# Designing a nanobody against a PaaI family thioesterase

Target, a bacterial PaaI family thioesterase: MCTVGGALHGGALMSLADAAGAACAYLNLPPGGSTSTIESKTNFFRAVRGGTVHATSRPLHVGRTLVVVQTDLHDDEHRLVAQTTQTQAVRPPS

Starting nanobody: QVQLVESGGGLVQPGRSLRLSCAASGYDFRRFAEAWYRQAPGKQRELVASIFSKGITDYADSVKGRFTISRDNGKNTVYLQMNSLKPEDTAVYYCNVLGTDYWGQGTQVTVSS

Co-folded model of the target and the binder:
């Protein structure tokens, strides 16, 4: 499980989810590999009214050509405010 | 391997400026987000500013308008320009690859009259 410190306002939620998911996918690759996002979907559950949003990412699937990552976004009261699922294409080194 | 090395900290008087640098290596710098955190004595580490791969920035309310995060993809470096420093800004400042457990060793910033 990959954990990311957060965005500081609601406008950065998508950026935070994208960064957390990409980092999580990267950490599940062999050295030198890379990914690019094929698809990303975010569900918004609650408005963010202040404080910090914390992202937690985990791989749902790690394959030779695809990685699927889920990122959960929580506020300072530990409430789920958004969830993003991303499919990342794997590009091997060389 | 991922390395982050902070520099630019020091002792300054209130109202003065400092510029922190974080030199990064060992990963595809331009594709990731970077953040500055700080930790004052006896307090939890707190997020100060973030810069995302597409250039979007985000700031804690306590530093907004005074601090500017930026990055130079040619030098694999993230900067934090800290203006109008206050005693409350005294902390060890850490660079982090957002979404990971990769941290620098920190650089001390002390703001004191």
């Amino acid at each position: 499980m990959c954990t990311v410190g957060g965005a500081l306002h609601g406008g950065a939620l998508m950026s935070l989810a994208d960064a957390a998911g990409a980092a999580c996918a990267y950490l599940n690759l062999p050295p030198g590999g890379s990914t690019s996002t094929i698809e990303s979907k975010t569900n918004f559950f609650r408005a963010v009214r202040g404080g910090t949003v914390h992202a937690t990412s985990r791989p749902l699937h790690v394959g030779r050509t695809l990685v699927v990552v889920q990122t959960d976004l929580h506020d300072d009261e530990h409430r789920l405010v958004a969830q993003t699922t991303q499919t990342q294409a794997v590009r091997p080194p060389s | 391997q991922v390395q982050l090395v902070e520099s630019g900290g020091g002792l300054v008087q209130p109202g003065r400026s400092l510029r922190l640098s974080c030199a990064a290596s060992g990963y595809d710098f331009r594709r990731f987000a970077e953040a500055w955190y700080r930790q004052a004595p006896g307090k939890q580490r707190e997020l100060v500013a973030s810069i995302f791969s597409k250039g979007i920035t985000d700031y804690a309310d306590s530093v907004k308008g005074r601090f500017t995060i930026s990055r130079d993809n040619g030098k694999n470096t993230v900067y934090l320009q800290m203006n109008s420093l206050k005693p409350e800004d005294t902390a060890v400042y850490y660079c982090n690859v957002l979404g990971t457990d990769y941290w620098g060793q920190g650089t001390q910033v002390t703001v004191s009259s």

The site centers on a helical stretch of the target from S15 to L27, flanked by V4 to H9 and by G33 to T35. Binder residues are numbered sequentially, without an antibody numbering scheme. The structures are computed, and every effect on binding is a prediction rather than a measurement. Each variant is compared with the baseline, the best design so far.

## G99F

Binder G99, in CDR3, only brushes the target around V4, A20 and A23. What does a phenylalanine do here?

The prediction stays about level, so the baseline stands. F99 rests against target L16, A19, A20 and A55, while binder L98 loses target V4. The ring suits this nonpolar patch, but the added contact alone brings no clear benefit.

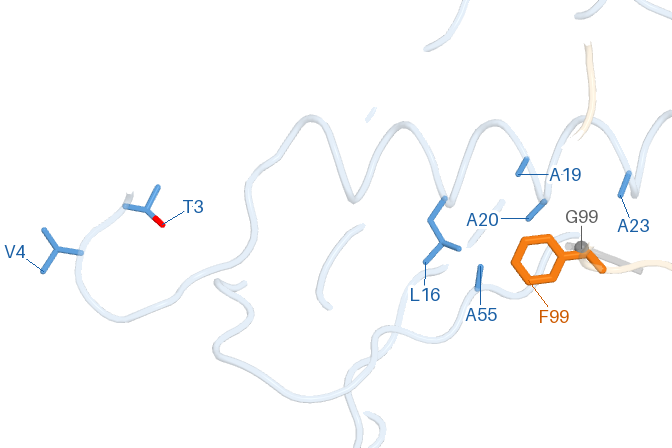
G99F near target L16, A19, A20 and A55, with the old side chain gray, the new one orange and target residues blue. The close-ups each come from a single predicted structure, whose polar contacts are dashed; the text goes by what most predictions agree on, which may be fewer bonds.

## R31S + F32L + G99F

In the binder's CDR1, R31 hydrogen-bonds to the target's T35 backbone, and F32 lies against target A23 and Y26. What happens when both shrink and G99 becomes phenylalanine?

This variant comes out ahead in the prediction and becomes the baseline. The pose shifts: S31 only grazes the target, L32 meets A22 and Y26, and F99 covers V4 to G6, L16, A19 and A20. Binder G26 and Y27 engage target Y26, and binder D28 reaches S34. Smaller side chains may let CDR1 settle closer, though the gain belongs to the combination.

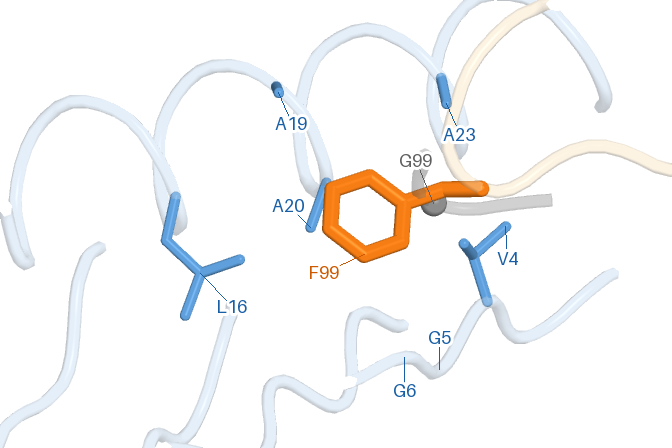
G99F beside target V4, G5, G6, L16, A19 and A20.

## I56V + D58Y

In CDR2, binder I56 skims target S15, and D58 lightly touches L8 through G11. How do valine and tyrosine compare?

The pair comes out ahead in the prediction and is carried forward. V56 sits against S15, while Y58 makes only faint contact with L8. Removing a charge beside that leucine may help, but these modest contacts do not explain the gain or separate the two mutations.

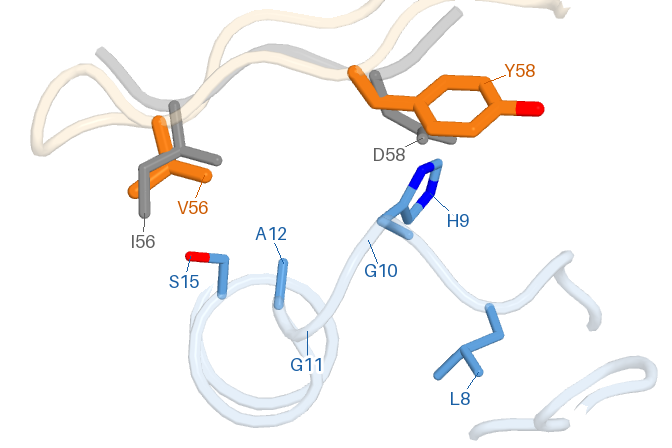
I56V and D58Y near target L8, H9 and S15.

## F52Y

Binder F52, in CDR2, leans on target S15 and A19. Does an added hydroxyl matter?

The predicted result is much the same, and F52 stays. Y52 keeps both contacts and adds target L8, so the ring they share probably does the useful work.

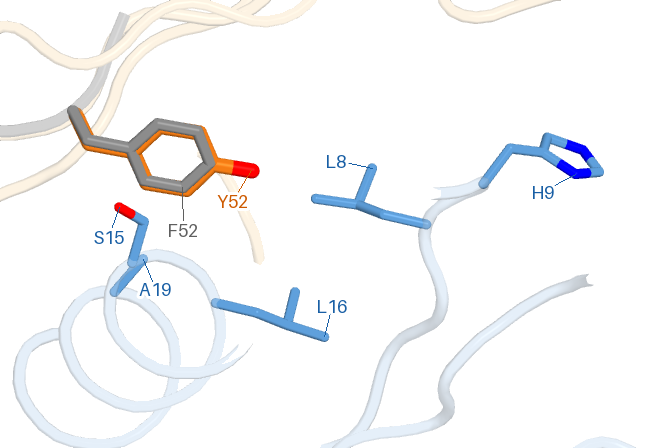
F52Y beside target L8, S15 and A19.

## D28L + L98Y + F99Y

Binder D28 touches target S34, L98 grazes A23, and F99 covers V4, L16, A19 and A20. What follows from a leucine in CDR1 and two tyrosines in CDR3?

The variant falls far behind in the prediction and is dropped. It cannot be placed reliably on the target, so its contacts are unknown. Extra bulk and hydroxyls may fit the nonpolar patch poorly, but any of the mutations could be responsible.

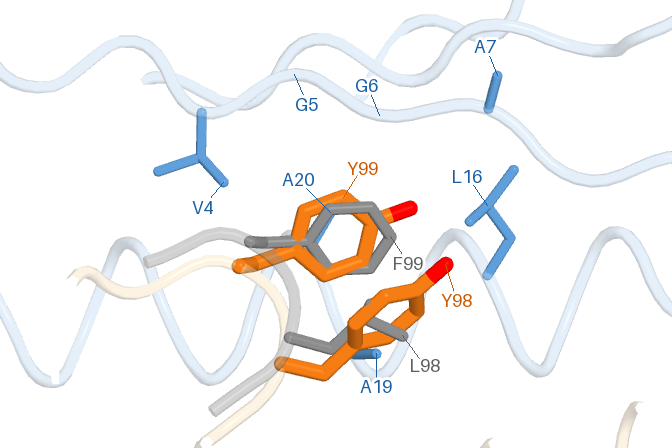
L98Y and F99Y near target V4, L16, A19 and A20.

## A33Y

Binder A33, in CDR1, just reaches target A19. How does a much larger side chain fare?

Tyrosine comes out ahead in the prediction and joins the baseline. Y33 lies against A19, and binder D28 and S31 now contact target Y26, with D28 taking over from binder G26 in making a backbone hydrogen bond to it. The ring probably fills space over the small target alanine and helps seat the loop.

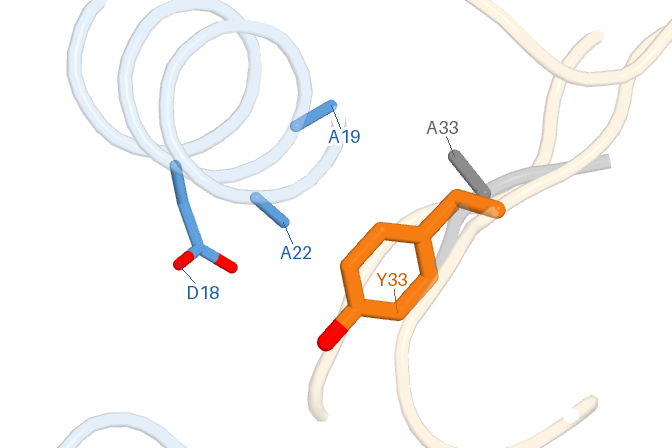
A33Y beside target D18, A19 and A22.

## R30S

Binder R30, in CDR1, has no lasting contact with the target. What does serine change?

The prediction hardly moves, and R30 remains. S30 brushes target R91, and binder F99 loses V4. Position 30 appears to lie too far toward the edge for this swap to matter.

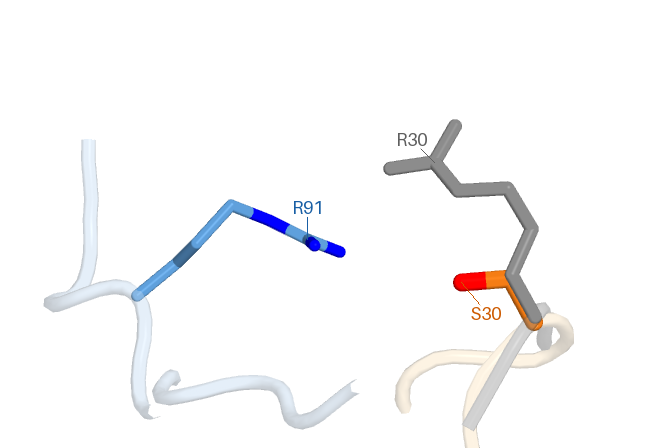
R30S near target R91.

## D28Q

Binder D28 touches target Y26 and S34 and makes a backbone hydrogen bond to Y26. What about a longer, neutral side chain?

The two designs finish about even in the prediction, so D28 stays. Q28 keeps S34 but gives up Y26, while binder Y102 gains target Y26 and Y33 gains D18. These exchanges may cancel, and the negative charge seems dispensable.

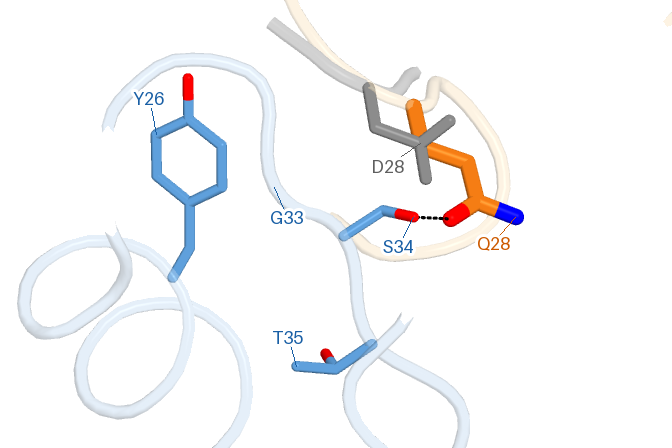
D28Q near target Y26 and S34.

## D28E + Y33F + T100A

Binder D28 contacts target Y26 and S34, Y33 rests on A19, and T100 in CDR3 skims A23 and L27. What if the first lengthens and the others are trimmed?

This combination lands far behind in the prediction and is set aside. The pose shifts, with E28 and A100 out of steady contact and F33 only grazing A19. Binder Y58 gains target A12 and S15, but Y27 and S31 leave target Y26, and the bond to T35 disappears. A loosened CDR1 is the likely cost, with no single mutation clearly to blame.

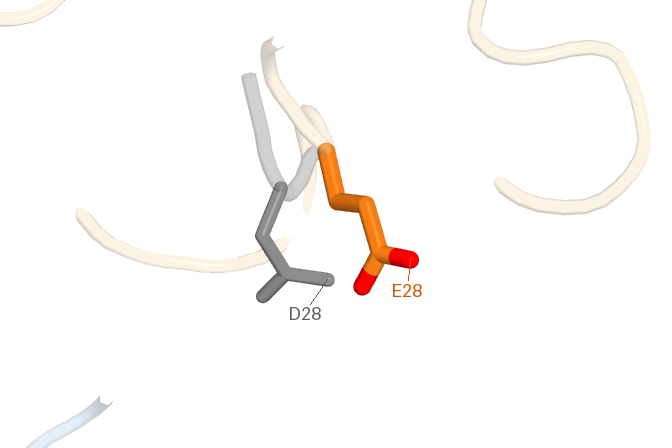
D28E, with the earlier binder overlaid on the variant's pose and no target residue near enough to draw.

## D28N + S31F

Binder D28 and S31 both touch target Y26; D28 also meets S34, and S31 hydrogen-bonds to the T35 backbone. How do an amide and a ring perform?

They come out behind in the prediction, leaving the baseline unchanged. N28 only brushes S34, and F31 lies against T35 without bonding to it, as phenylalanine's side chain cannot. Losing the hydrogen bonds to Y26 and T35 may account for the decline, though the mutations are not separated.

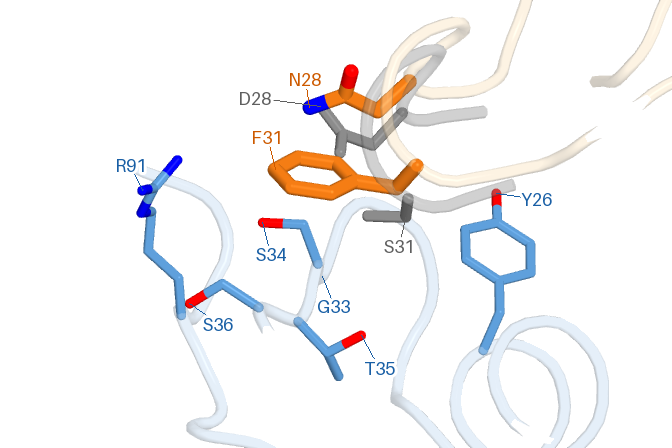
D28N and S31F near target Y26, S34 and T35.

## S31Y

Binder S31 sits against target Y26 and bonds to the T35 backbone. What happens when the hydroxyl is carried on a ring?

The prediction puts this variant far behind, and serine stays. Y31 touches Y26 and S34 but lacks the T35 bond. Binder D28 loses S34, Y33 loses A19 and F99 loses A55, suggesting that the rigid ring disturbs the fit well beyond its own position.

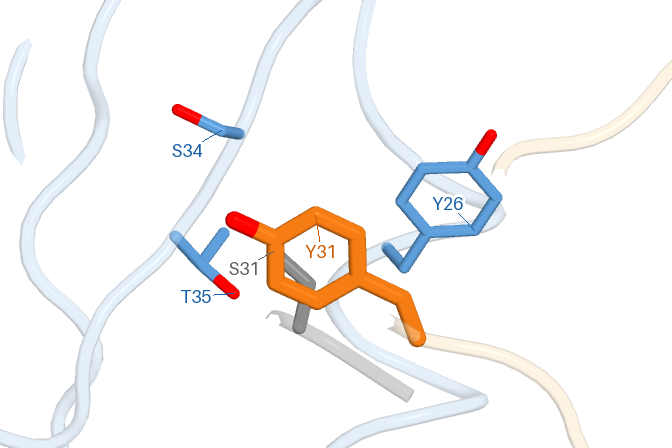
S31Y beside target Y26, S34 and T35.

## F52Y + F99W

Binder F52 contacts target S15 and A19, while F99 spans C2 to V4, L16, A19, A20 and A55. What is the effect of enlarging both rings?

The variant trails far behind in the prediction, with no dependable binding position, and is discarded. F52Y was neutral on an earlier baseline, so suspicion falls on tryptophan, which may be too large for the patch. It is not tested alone.

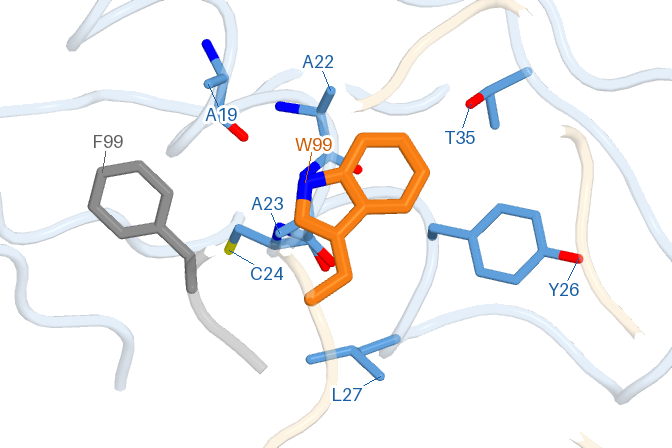
F99W overlaid on the earlier design's pose, near target A19, A22, A23, Y26 and L27.

## S31R + L32F

Binder S31 contacts target Y26 and T35, and L32 rests against A23 and Y26. How do the starting residues behave in the current baseline?

They come out far behind in the prediction and are not kept. The model finds no trustworthy arrangement for the complex. One or both larger side chains may crowd the target around Y26.

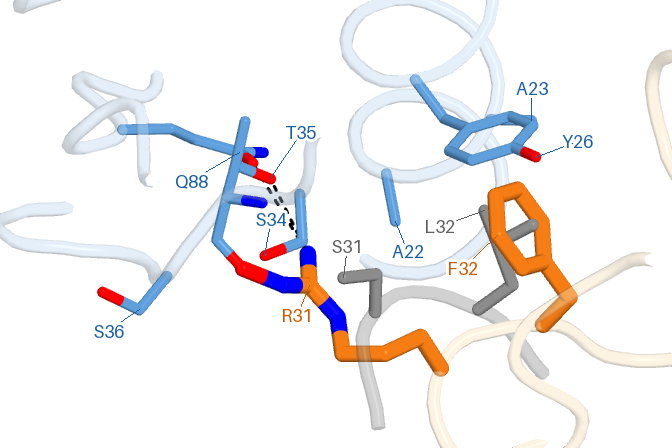
S31R and L32F near target A23, Y26 and T35.

## S31R

Binder S31 touches target Y26 and bonds to the T35 backbone. What does arginine do alone?

The predicted outcome is essentially a tie, so S31 remains. R31 keeps the T35 bond and reaches S36, while binder G26 replaces D28 in bonding to target Y26. Size alone thus seems not to be the problem at 31: flexible arginine can make the bond that both aromatic residues miss.

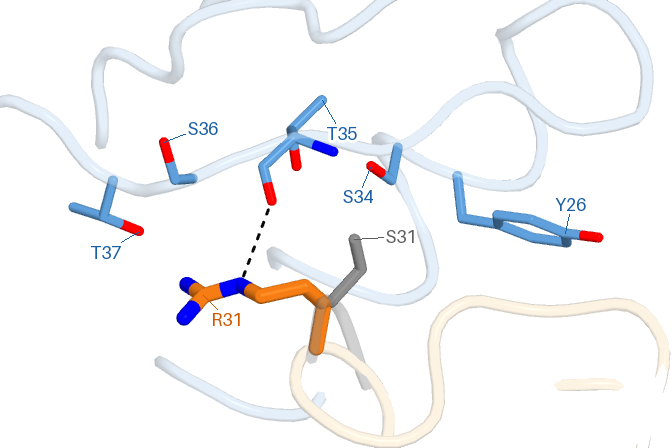
S31R near target Y26, T35 and S36.

## D28S + Y33N + S53V

Binder D28 contacts target Y26 and S34, Y33 covers A19, and S53 in CDR2 hydrogen-bonds to D18. How does the interface respond to changing all three?

The variant ends far behind in the prediction and is rejected, its placement too uncertain to interpret. Asparagine removes the ring over A19, and valine has no hydroxyl to offer D18. Either could hurt, as could the change at 28.

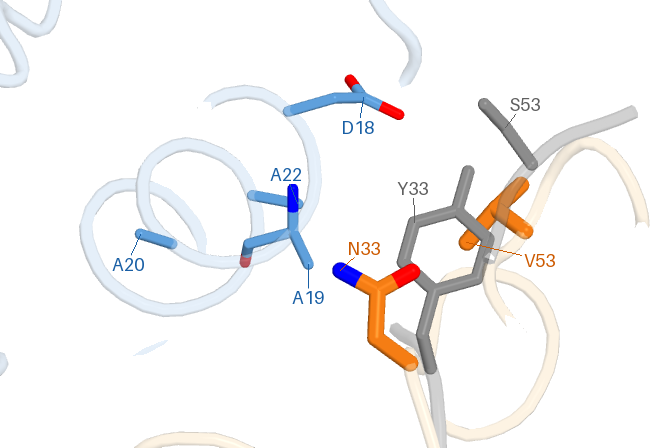
Y33N and S53V overlaid on the earlier design's pose, near target D18, A19 and A22.

## L32F

Binder L32 lies against target A23 and Y26. What does phenylalanine do alone?

It drops far behind in the prediction, with no credible docked structure, and leucine stays. This mutation is enough to explain the loss with S31R + L32F. In the current pose, the space beside Y26 probably accommodates leucine but not a broad ring.

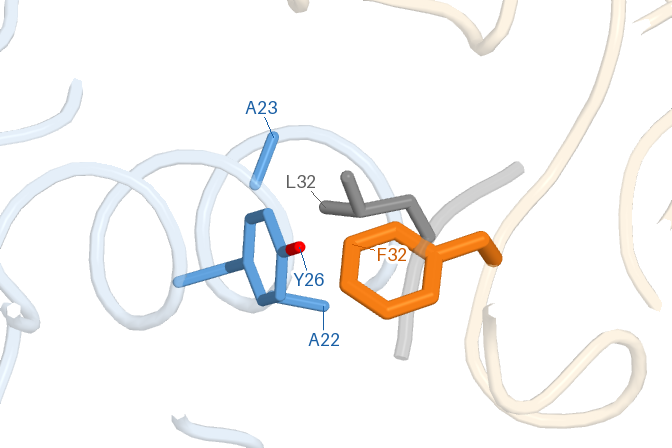
L32F beside target A22, A23 and Y26.

## E34H

Binder E34, in CDR1, makes no persistent contact with the target. Does histidine make a difference?

It comes out ahead in the prediction and is adopted. H34 makes no steady contact either, but neighboring Y33 gains target D18. The effect is presumably indirect, perhaps through loop shape or the removal of negative charge, and the contacts do not settle which.

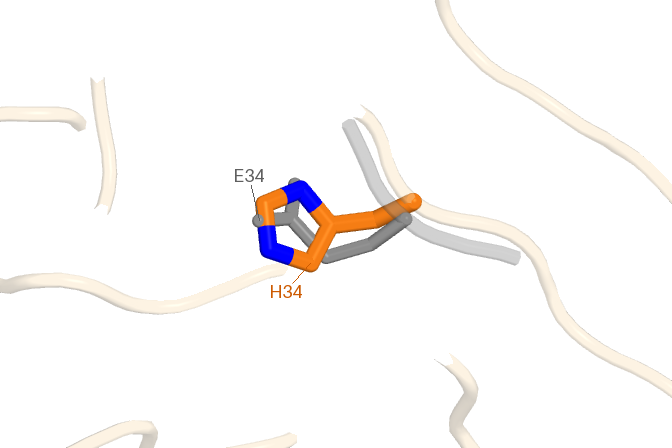
E34H, with no target residue near enough to draw.

## The resulting design

The best design carries R31S + F32L + A33Y + E34H + I56V + D58Y + G99F. It comes out far ahead of the start in the prediction, and its interface is modeled with confidence.

Final nanobody: QVQLVESGGGLVQPGRSLRLSCAASGYDFRSLYHAWYRQAPGKQRELVASIFSKGVTYYADSVKGRFTISRDNGKNTVYLQMNSLKPEDTAVYYCNVLFTDYWGQGTQVTVSS

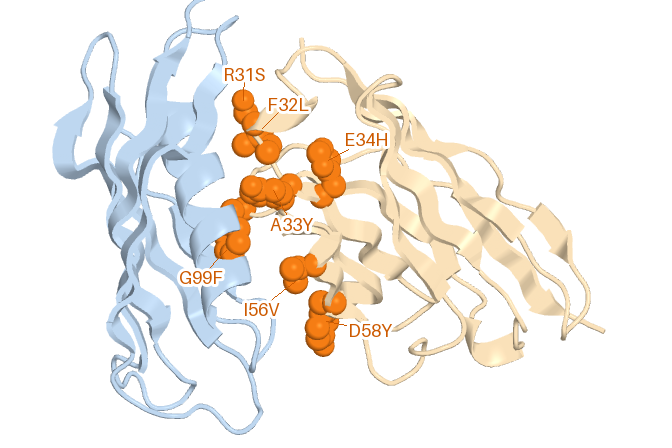
The whole final complex, with the target pale blue, the binder pale orange and side chains that differ from the start as orange spheres.

## What this target wants from a binder

The predictions favor a closely fitted CDR1. Binder Y27, D28, S31 and L32 gather around target Y26. Position 31 does best with a hydrogen-bond donor that suits the T35 backbone, either serine or arginine, and position 32 with leucine. Aspartate and glutamine both serve at 28. Tyrosine at 33 covers target A19 and A22 and, like binder S53, hydrogen-bonds to D18.

The nonpolar patch around target L16, A19, A20 and A55 takes phenylalanine at binder 99, although that mutation alone is neutral. Phenylalanine or tyrosine at 52 covers S15 and A19, while binder L47 and L98 meet target L8, and Y58 meets H9. V56 and Y58 are favored as a pair, and histidine is preferred to glutamate at 34.

The predictions argue most directly against tyrosine at 31 and phenylalanine at 32. With less certainty, since these changes appear only in combinations, they also discourage phenylalanine at 31, larger rings at 99, and giving up Y33 or S53.